An isoleucine on a strand lies at the heart of this site, flanked by helices that offer both greasy and polar side chains. The target is a GIY-YIG domain-containing protein from Alphaproteobacteria, possibly a single domain of it, and the binder is a nanobody. Every complex described here is a computer model, so every binding outcome is a prediction.

Target sequence: MDTKSSIGSDGKVQKTNIQTGRDLIKSQIPLLPQKPGVYRMLDEGGNVLYVGKAVNLKKRVVSYTKPERISQRILRMVSETRKLEIITTHTEVEALLLESNLIKQFKPRFNVLLRDDKSFAQYIFTRR

Starting nanobody: QVQLVESGGGLVQPGGSLRLSCAASGFTFSDYSMNWYRQVPGQGLEWVTSIQTSGTTNYADSVKGRFTVSRDNPKSTVSLQMNSLKPEDTGVYYCMALKFSIRGTVHWGQGTQVTVSS

Folding the sequences together gives this model.
């Protein structure tokens, strides 16, 4: 885990890549809804790193700021993250479907080999 | 009020063509990616194609080469040209508008029926 920051000779704070990504994510948390939906993380170049879903978007995003609770793969993803975006959905089933299809569309580097749960897709419109 | 209204569905023979249209209102159309989904009988909702704000398009493998998506930002419309239609393309086609942001949301149309049958 790399959480250090330091002050350079000119008085400016210099941050590691992981600290930069974590601070960005932390800055967005007050703006996030406690609703189901999907989120995506983008790197400095605007490339989609990861698409995820949550029953509670705010709670899920908070977990990325807690390095003791995330894997080395997720920590690497956080270190590259420079933008966080979301879509709020009405239900968690809608979020699951949307996540699956956005992964197929964007093919994010950190979603490699994640399996789609296609069993939920048949029920989305009966619950709207 | 946000509205997405699909049109252009109908009955067509296998190998035929249809052009679907979706008219949007109530939001800044150029800020949204536009998407087509379909509900196939006996299956769930399936992503068909997307056209991003940049104009970049993506297609599901099952329709690639046969379907073409386009958008007209001044007219706030997205269109789907469907060629070489197969019975497997039968379903209700939905227009969907999507904007990723810190407060992003999704809007769905009510759908238009496409039936491919002899």
């Amino acid at each position: 885990m790399d959480t250090k920051s330091s002050i350079g000779s000119d008085g400016k704070v210099q941050k590691t890549n992981i600290q930069t990504g974590r601070d960005l994510i932390k800055s967005q948390i007050p703006l996030l809804p406690q609703k189901p939906g999907v989120y995506r993380m983008l790197d400095e170049g605007g490339n989609v790193l990861y698409v995820g879903k949550a029953v509670n978007l705010k709670k899920r995003v908070v977990s990325y700021t807690k390095p003791e609770r995330i894997s080395q793969r997720i920590l690497r993803m956080v270190s590259e993250t420079r933008k966080l975006e979301i879509i709020t959905t009405h239900t968690e089933v809608e979020a699951l479907l949307l996540e699956s299809n956005l992964i197929k569309q964007f093919k994010p580097r950190f979603n490699v080999l994640l399996r789609d749960d296609k069993s939920f897709a048949q029920y989305i419109f009966t619950r709207r | 009020q946000v509205q997405l209204v699909e049109s252009g569905g109908g009955l067509v023979q296998p190998g035929g063509s249809l052009r679907l249209s979706c008219a949007a209102s109530g939001f800044t159309f150029s800020d949204y990616s536009m998407n087509w989904y379909r509900q196939v009988p006996g299956q769930g909702l399936e992503w068909v194609t997307s056209i991003q704000t940049s104009g970049t398009t993506n297609y599901a493998d099952s329709v690639k080469g046969r379907f073409t998506v386009s958008r007209d930002n001044p007219k706030s419309t997205v269109s789907l040209q469907m060629n070489s239609l197969k019975p497997e393309d039968t379903g209700v086609y939905y227009c969907m508008a999507l904007k990723f942001s810190i407060r992003g949301t999704v809007h769905w149309g009510q759908g238009t029926q496409v039936t491919v049958s002899s």

Numbering is sequential along each chain, without an antibody scheme. That isoleucine is target Ile87, and the binder's CDR3 loop runs alongside it, making backbone hydrogen bonds to target Ile86 and Thr88. The binder's framework and CDR2 meet the target helix spanning Glu94 to Gln105.

## Variant 1: Phe100Pro

With Phe100Pro in CDR3, predicted binding falls far below that of the starting design. The phenylalanine packs among target Val38, Arg40, Glu85, Ile86, Ile87 and Leu102, whereas the variant finds no reliable placement. Proline probably leaves this pocket empty and may also distort the loop.

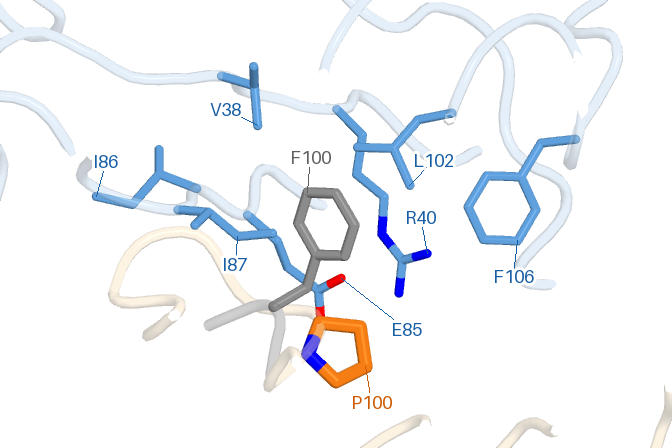
Phe100Pro laid onto the earlier pose near target Val38, Arg40 and Ile87, with the old side chain gray, the new one orange and target residues blue. The close-ups each come from a single predicted structure, whose polar contacts are dashed; some don't hold up in repeat predictions, and the text doesn't count them.

## Variant 2: Asn35Leu, Phe100Ser, Val106Ile

These mutations bring a large decrease in predicted binding, and the complex becomes uncertain. Originally, Asn35 in CDR1 makes no lasting contact and Val106 in CDR3 rests on target Ile87. Trading the pocket-filling ring for a small polar serine is the likeliest cause, though it is not isolated here.

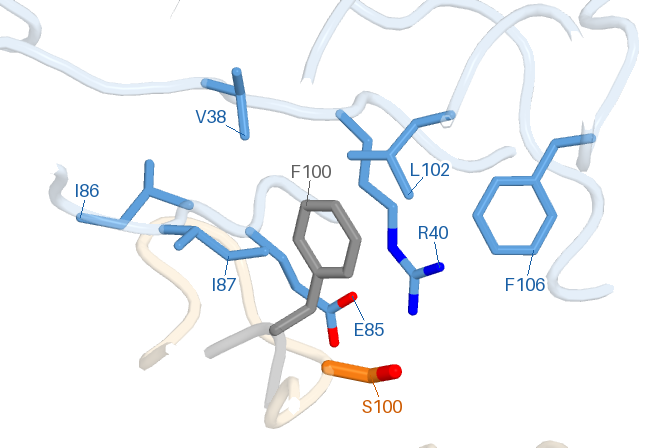
Phe100Ser laid onto the earlier pose near target Val38, Ile87 and Leu102.

## Variant 3: Asn35Asp, Asn58Gly, Gly104Ser

This variant should bind about as well as the starting design, according to the model, and is not kept. Asp35 stays out of contact, while Gly58 in CDR2 gives up packing on target Gln105. In CDR3, Ser104 retains the backbone bond to target Thr88, and both it and binder Thr105 add hydrogen bonds there. Binder Ile102 loses target Gln28, so gains and losses may cancel.

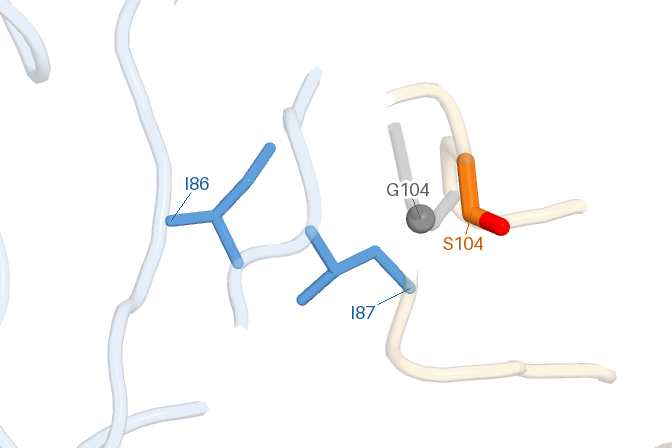
Gly104Ser beside target Ile86 and Ile87.

## Variant 4: Phe100Ala

With Phe100Ala, the modelled binder holds the target far less firmly, and no dependable pose emerges. Alanine is nonpolar and easy on a backbone, so this single mutation suggests that the pocket needs the ring's bulk.

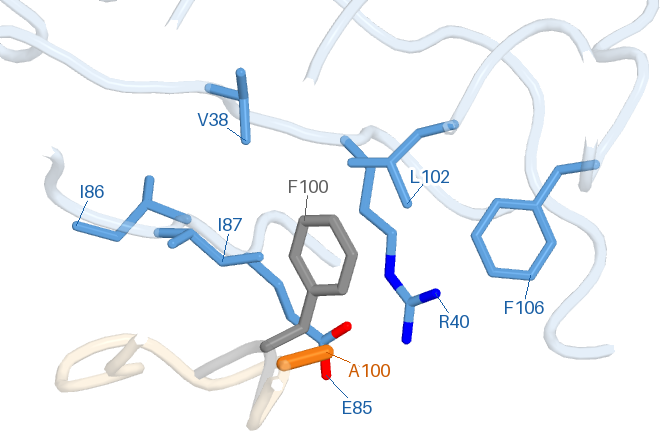
Phe100Ala laid onto the earlier pose near target Val38, Ile87 and Leu102.

## Variant 5: Arg103Gly

Arg103Gly gives a worse predicted binder. This CDR3 arginine only grazes target Ile86, yet without it the pose is uncertain. Contacts do not explain the loss, although glycine may make the loop too flexible.

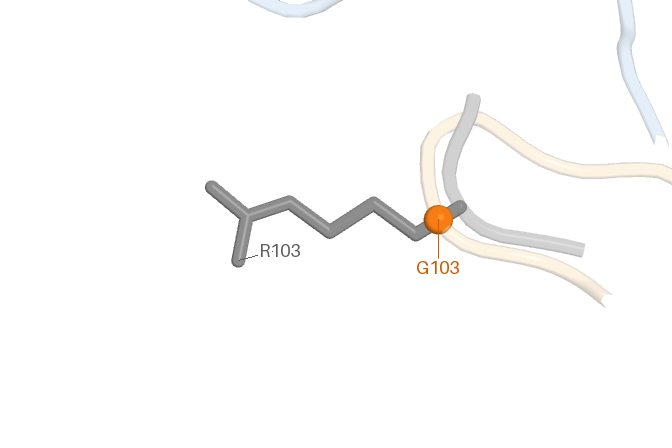
Arg103Gly, with no target residue close enough to be drawn.

## Variant 6: Lys99Arg, Ser101Lys, Val106Leu

These CDR3 mutations seem to hurt predicted binding. Arg99 remains at the fringe of the interface, Lys101 keeps the backbone bond to target Ile86, and Leu106 still packs on target Ile87. However, binder Gly104 loses its backbone bond to target Thr88, so together they may loosen the loop's pairing with the strand.

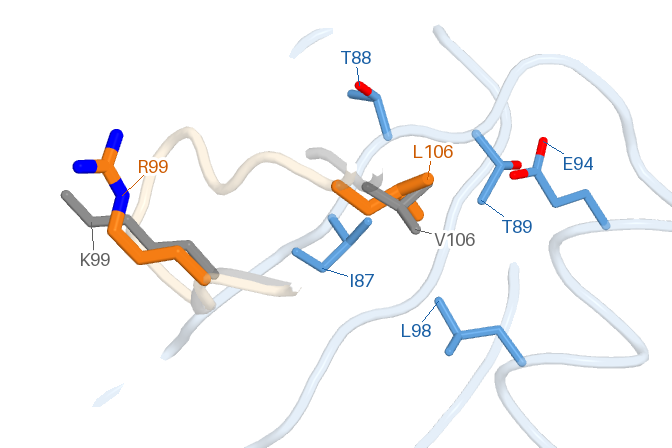
Val106Leu and Lys99Arg near target Ile87, Thr88 and Glu94.

## Variant 7: Phe100Tyr, Ser101Lys, Val106Thr

Per the model, binding moves sharply downward, and the binder can no longer be placed with confidence. Tyrosine's hydroxyl may fit poorly in the phenylalanine's pocket, and threonine brings polarity to the contact with target Ile87. Lys101 also appeared in the previous variant, so no single mutation can be blamed.

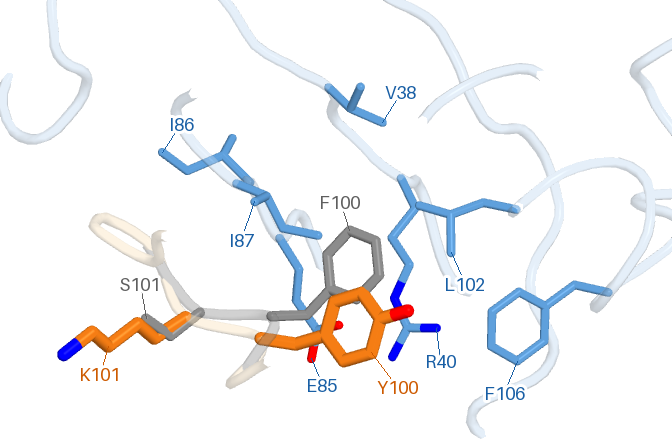
Phe100Tyr and Ser101Lys near target Arg40, Glu85 and Ile86.

## Variant 8: Gly104Ala

The predicted effect of Gly104Ala is a large decrease in binding. Glycine bonds to the backbone of target Thr88, while the alanine variant has no settled pose. Glycine's backbone freedom may matter, but size alone cannot be the explanation, since serine was tolerated in variant 3, perhaps helped by its extra hydrogen bonding.

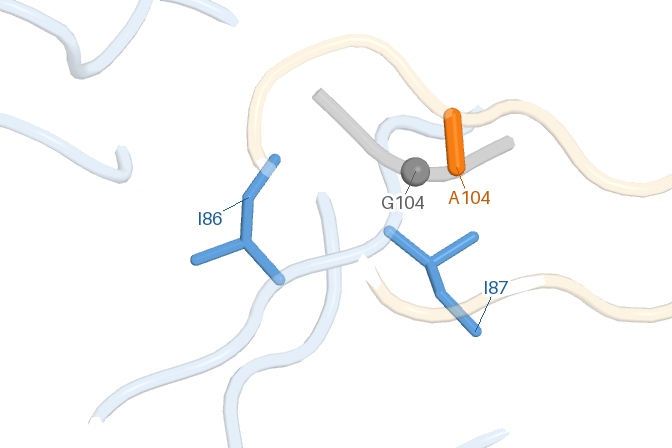
Gly104Ala beside target Ile86 and Ile87.

## Variant 9: Ser50Met, Ser101Gly, Val106Phe

This variant is expected to bind less tightly than the starting design. In CDR2, Met50 reaches target Phe106, where serine merely brushed Gln105. Gly101 keeps its backbone bond, and binder Phe106 extends its packing from target Ile87 to Thr89 and Leu98. Yet binder Leu45, Trp47 and Ile102 lose target Leu97, Asn101 and Gln28, respectively, suggesting that the added bulk displaces the binder.

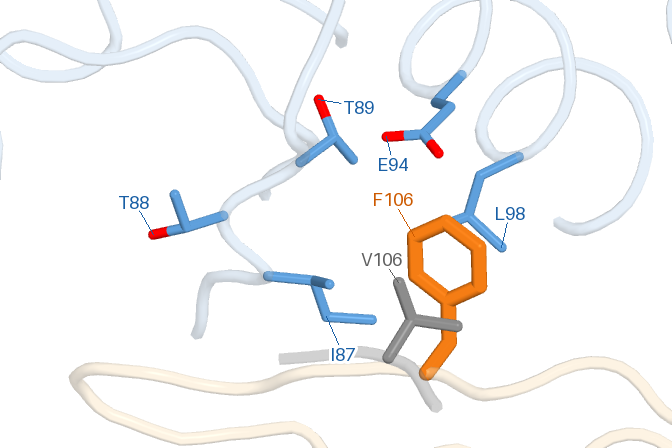
Val106Phe near target Ile87, Thr89 and Leu98.

## Variant 10: Leu98Met

With Leu98Met in CDR3, the binder is predicted to hold the target more firmly. Leucine packs on target Ile87, and methionine keeps that contact while reaching target Leu102. Its longer, unbranched side chain probably fits the greasy space between strand and helix better. This becomes the best design so far.

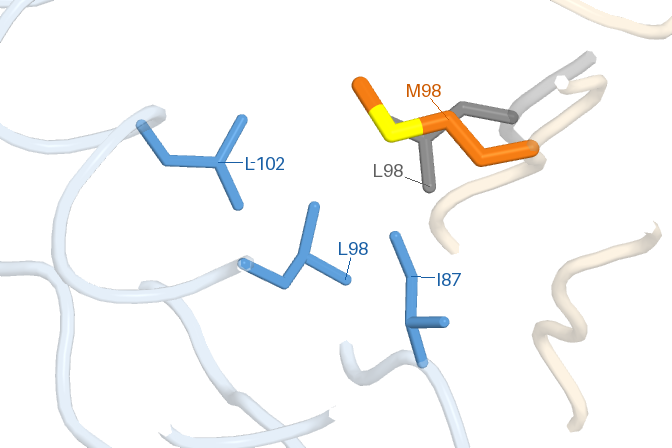
Leu98Met near target Ile87, Leu98 and Leu102.

## Variant 11: Phe100Trp, Ile102Leu, Val106Arg

These three CDR3 mutations, added to Met98, give a better predicted binder. Trp100 keeps the phenylalanine's contacts and adds target Tyr39. Binder Leu102 retains target Gln28 and Leu31 but loses Leu32. Arg106 still packs on target Ile87, trades Thr89 for Leu98, and forms a salt bridge with Glu94.

Elsewhere, binder Gly104 gains a backbone bond to target Ile86, the framework loses packing on target Leu97, and binder Lys64 approaches the like-charged target Lys107. A fuller pocket and the salt bridge plausibly outweigh these costs, though credit cannot be divided. All three mutations are carried forward.

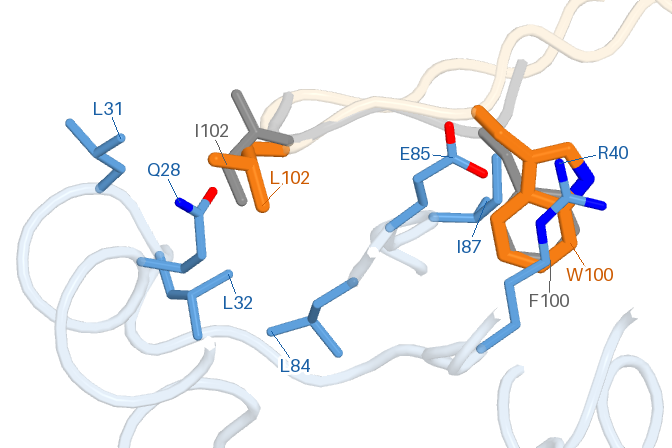
Phe100Trp and Ile102Leu near target Gln28, Leu31, Arg40 and Ile87.

## Variant 12: Trp100Phe, Leu102Tyr, Thr105Val

In the model, these mutations seem to hurt badly relative to the best design so far. Phe100 gives up target Tyr39, Tyr102 keeps Leu31 but loses Gln28, and Val105 drops threonine's faint contact with target Ile87. Phenylalanine served in earlier designs, so the other two mutations may well share the blame.

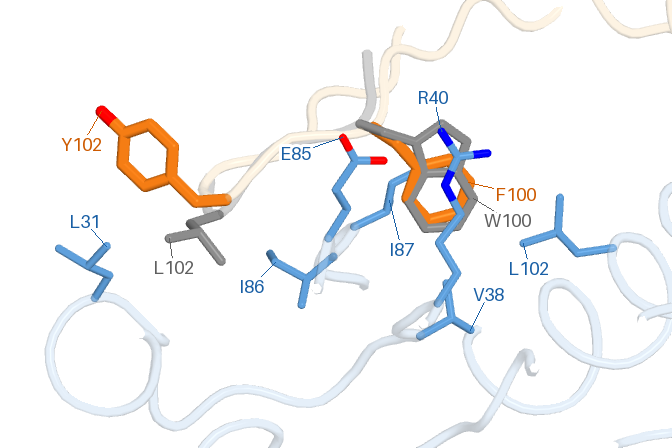
Trp100Phe and Leu102Tyr near target Leu31, Val38 and Ile87.

## Variant 13: Gly104Arg

Gly104Arg sends computed binding steeply downward. In the best design so far, this glycine bonds to the backbone of target Ile86, but with arginine no convincing complex forms. A long, charged side chain probably disrupts the close approach of the two backbones.

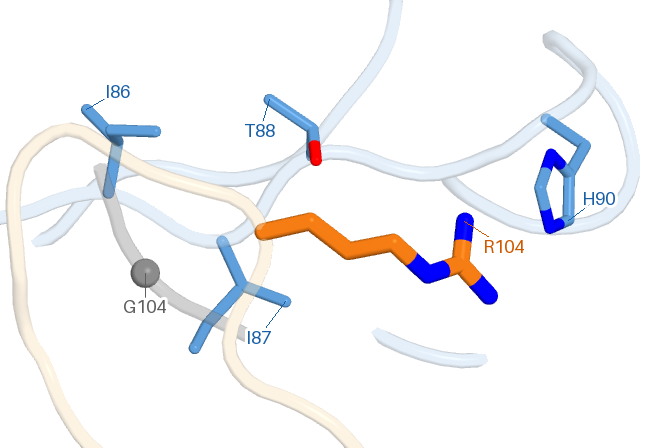
Gly104Arg laid onto the earlier pose near target Ile86, Thr88 and His90.

## Variant 14: Asn35His, Gly104Leu, Arg106Asp

The prediction is a large decrease in binding, with the pose left in doubt. Leucine replaces the glycine that pairs with the strand, and aspartate swaps the salt bridge for likely repulsion from target Glu94. Either could suffice. Asn35 only skims target Gln105, and histidine's contribution is unknown.

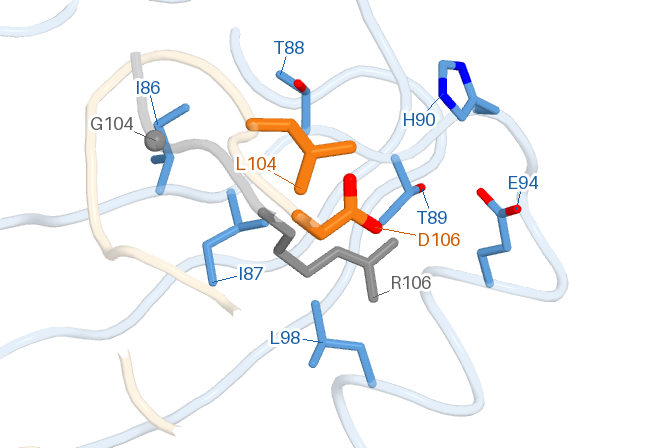
Gly104Leu and Arg106Asp near target Ile87, Thr88 and Glu94.

## Variant 15: Met98Val, Trp100Gln, Ser101Val

This variant is expected to bind far less tightly than the best design so far, and it has no trustworthy pose. Val98 shortens a side chain that packs on target Ile87, Gln100 removes the ring from the pocket, and Val101 adds branching where the backbone bonds to target Ile86. Earlier single mutations make the ring's loss the leading suspect.

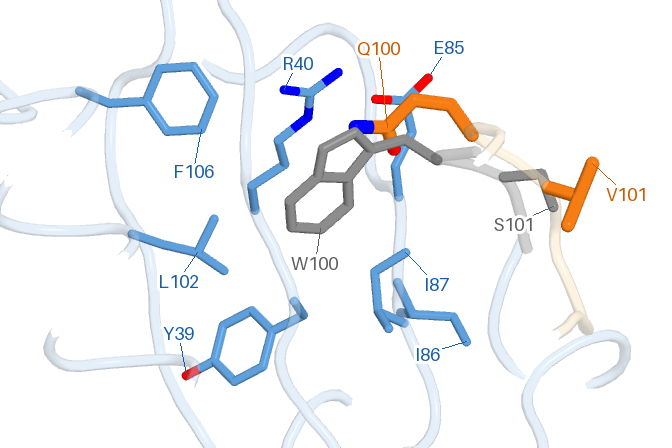
Trp100Gln and Ser101Val laid onto the earlier pose near target Tyr39, Arg40 and Ile86.

## Variant 16: Leu102Gln

With Leu102Gln, the modelled binder grips the target far more firmly, and the mutation is kept. Glutamine preserves leucine's packing on target Gln28 and Leu31, and adds hydrogen bonds to Gln28 and the backbone of target Leu84. Its amide apparently satisfies polar groups that leucine cannot. Binder Trp47 also gains a hydrogen bond to target Asn101, and the two like-charged lysines separate.

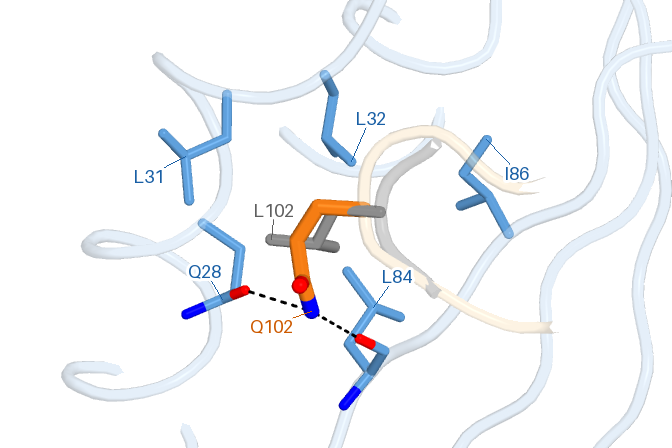
Leu102Gln near target Gln28, Leu31 and Leu84.

## What the target wants

The best design overall is variant 16, carrying Leu98Met, Phe100Trp, Ile102Gln and Val106Arg. Its predicted binding is far better than the start's, and its interface is modelled with confidence.

Final nanobody: QVQLVESGGGLVQPGGSLRLSCAASGFTFSDYSMNWYRQVPGQGLEWVTSIQTSGTTNYADSVKGRFTVSRDNPKSTVSLQMNSLKPEDTGVYYCMAMKWSQRGTRHWGQGTQVTVSS

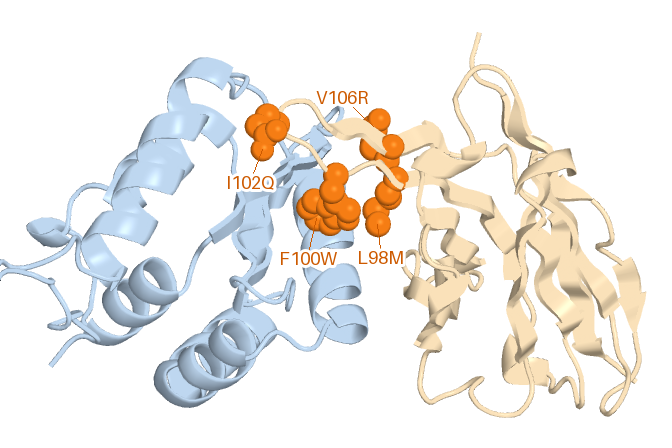
The final complex, with the target pale blue, the binder pale orange and side chains that differ from the start as orange spheres.

The predictions favor a CDR3 that pairs with target Ile86 and Thr88 through the backbones of binder residues 101 and 104. Around that pairing, they favor a large aromatic at 100, a flexible nonpolar methionine at 98, and a glutamine at 102 that both packs and hydrogen-bonds. Arginine at 106 complements target Glu94, although its benefit is never isolated. Arg103 is worth retaining, and in the final model it contacts target Leu31 and Pro33. Binder Tyr37, Leu45, Trp47, Ser50 and Trp108 support the interface along the helix from Glu94 to Gln105.

The predictions argue against small or polar replacements at 100, glycine at 103, and alanine or bulky residues at 104. More tentatively, they disfavor negative charge facing target Glu94, and extra bulk that gains local contacts while pulling the framework away from the helix.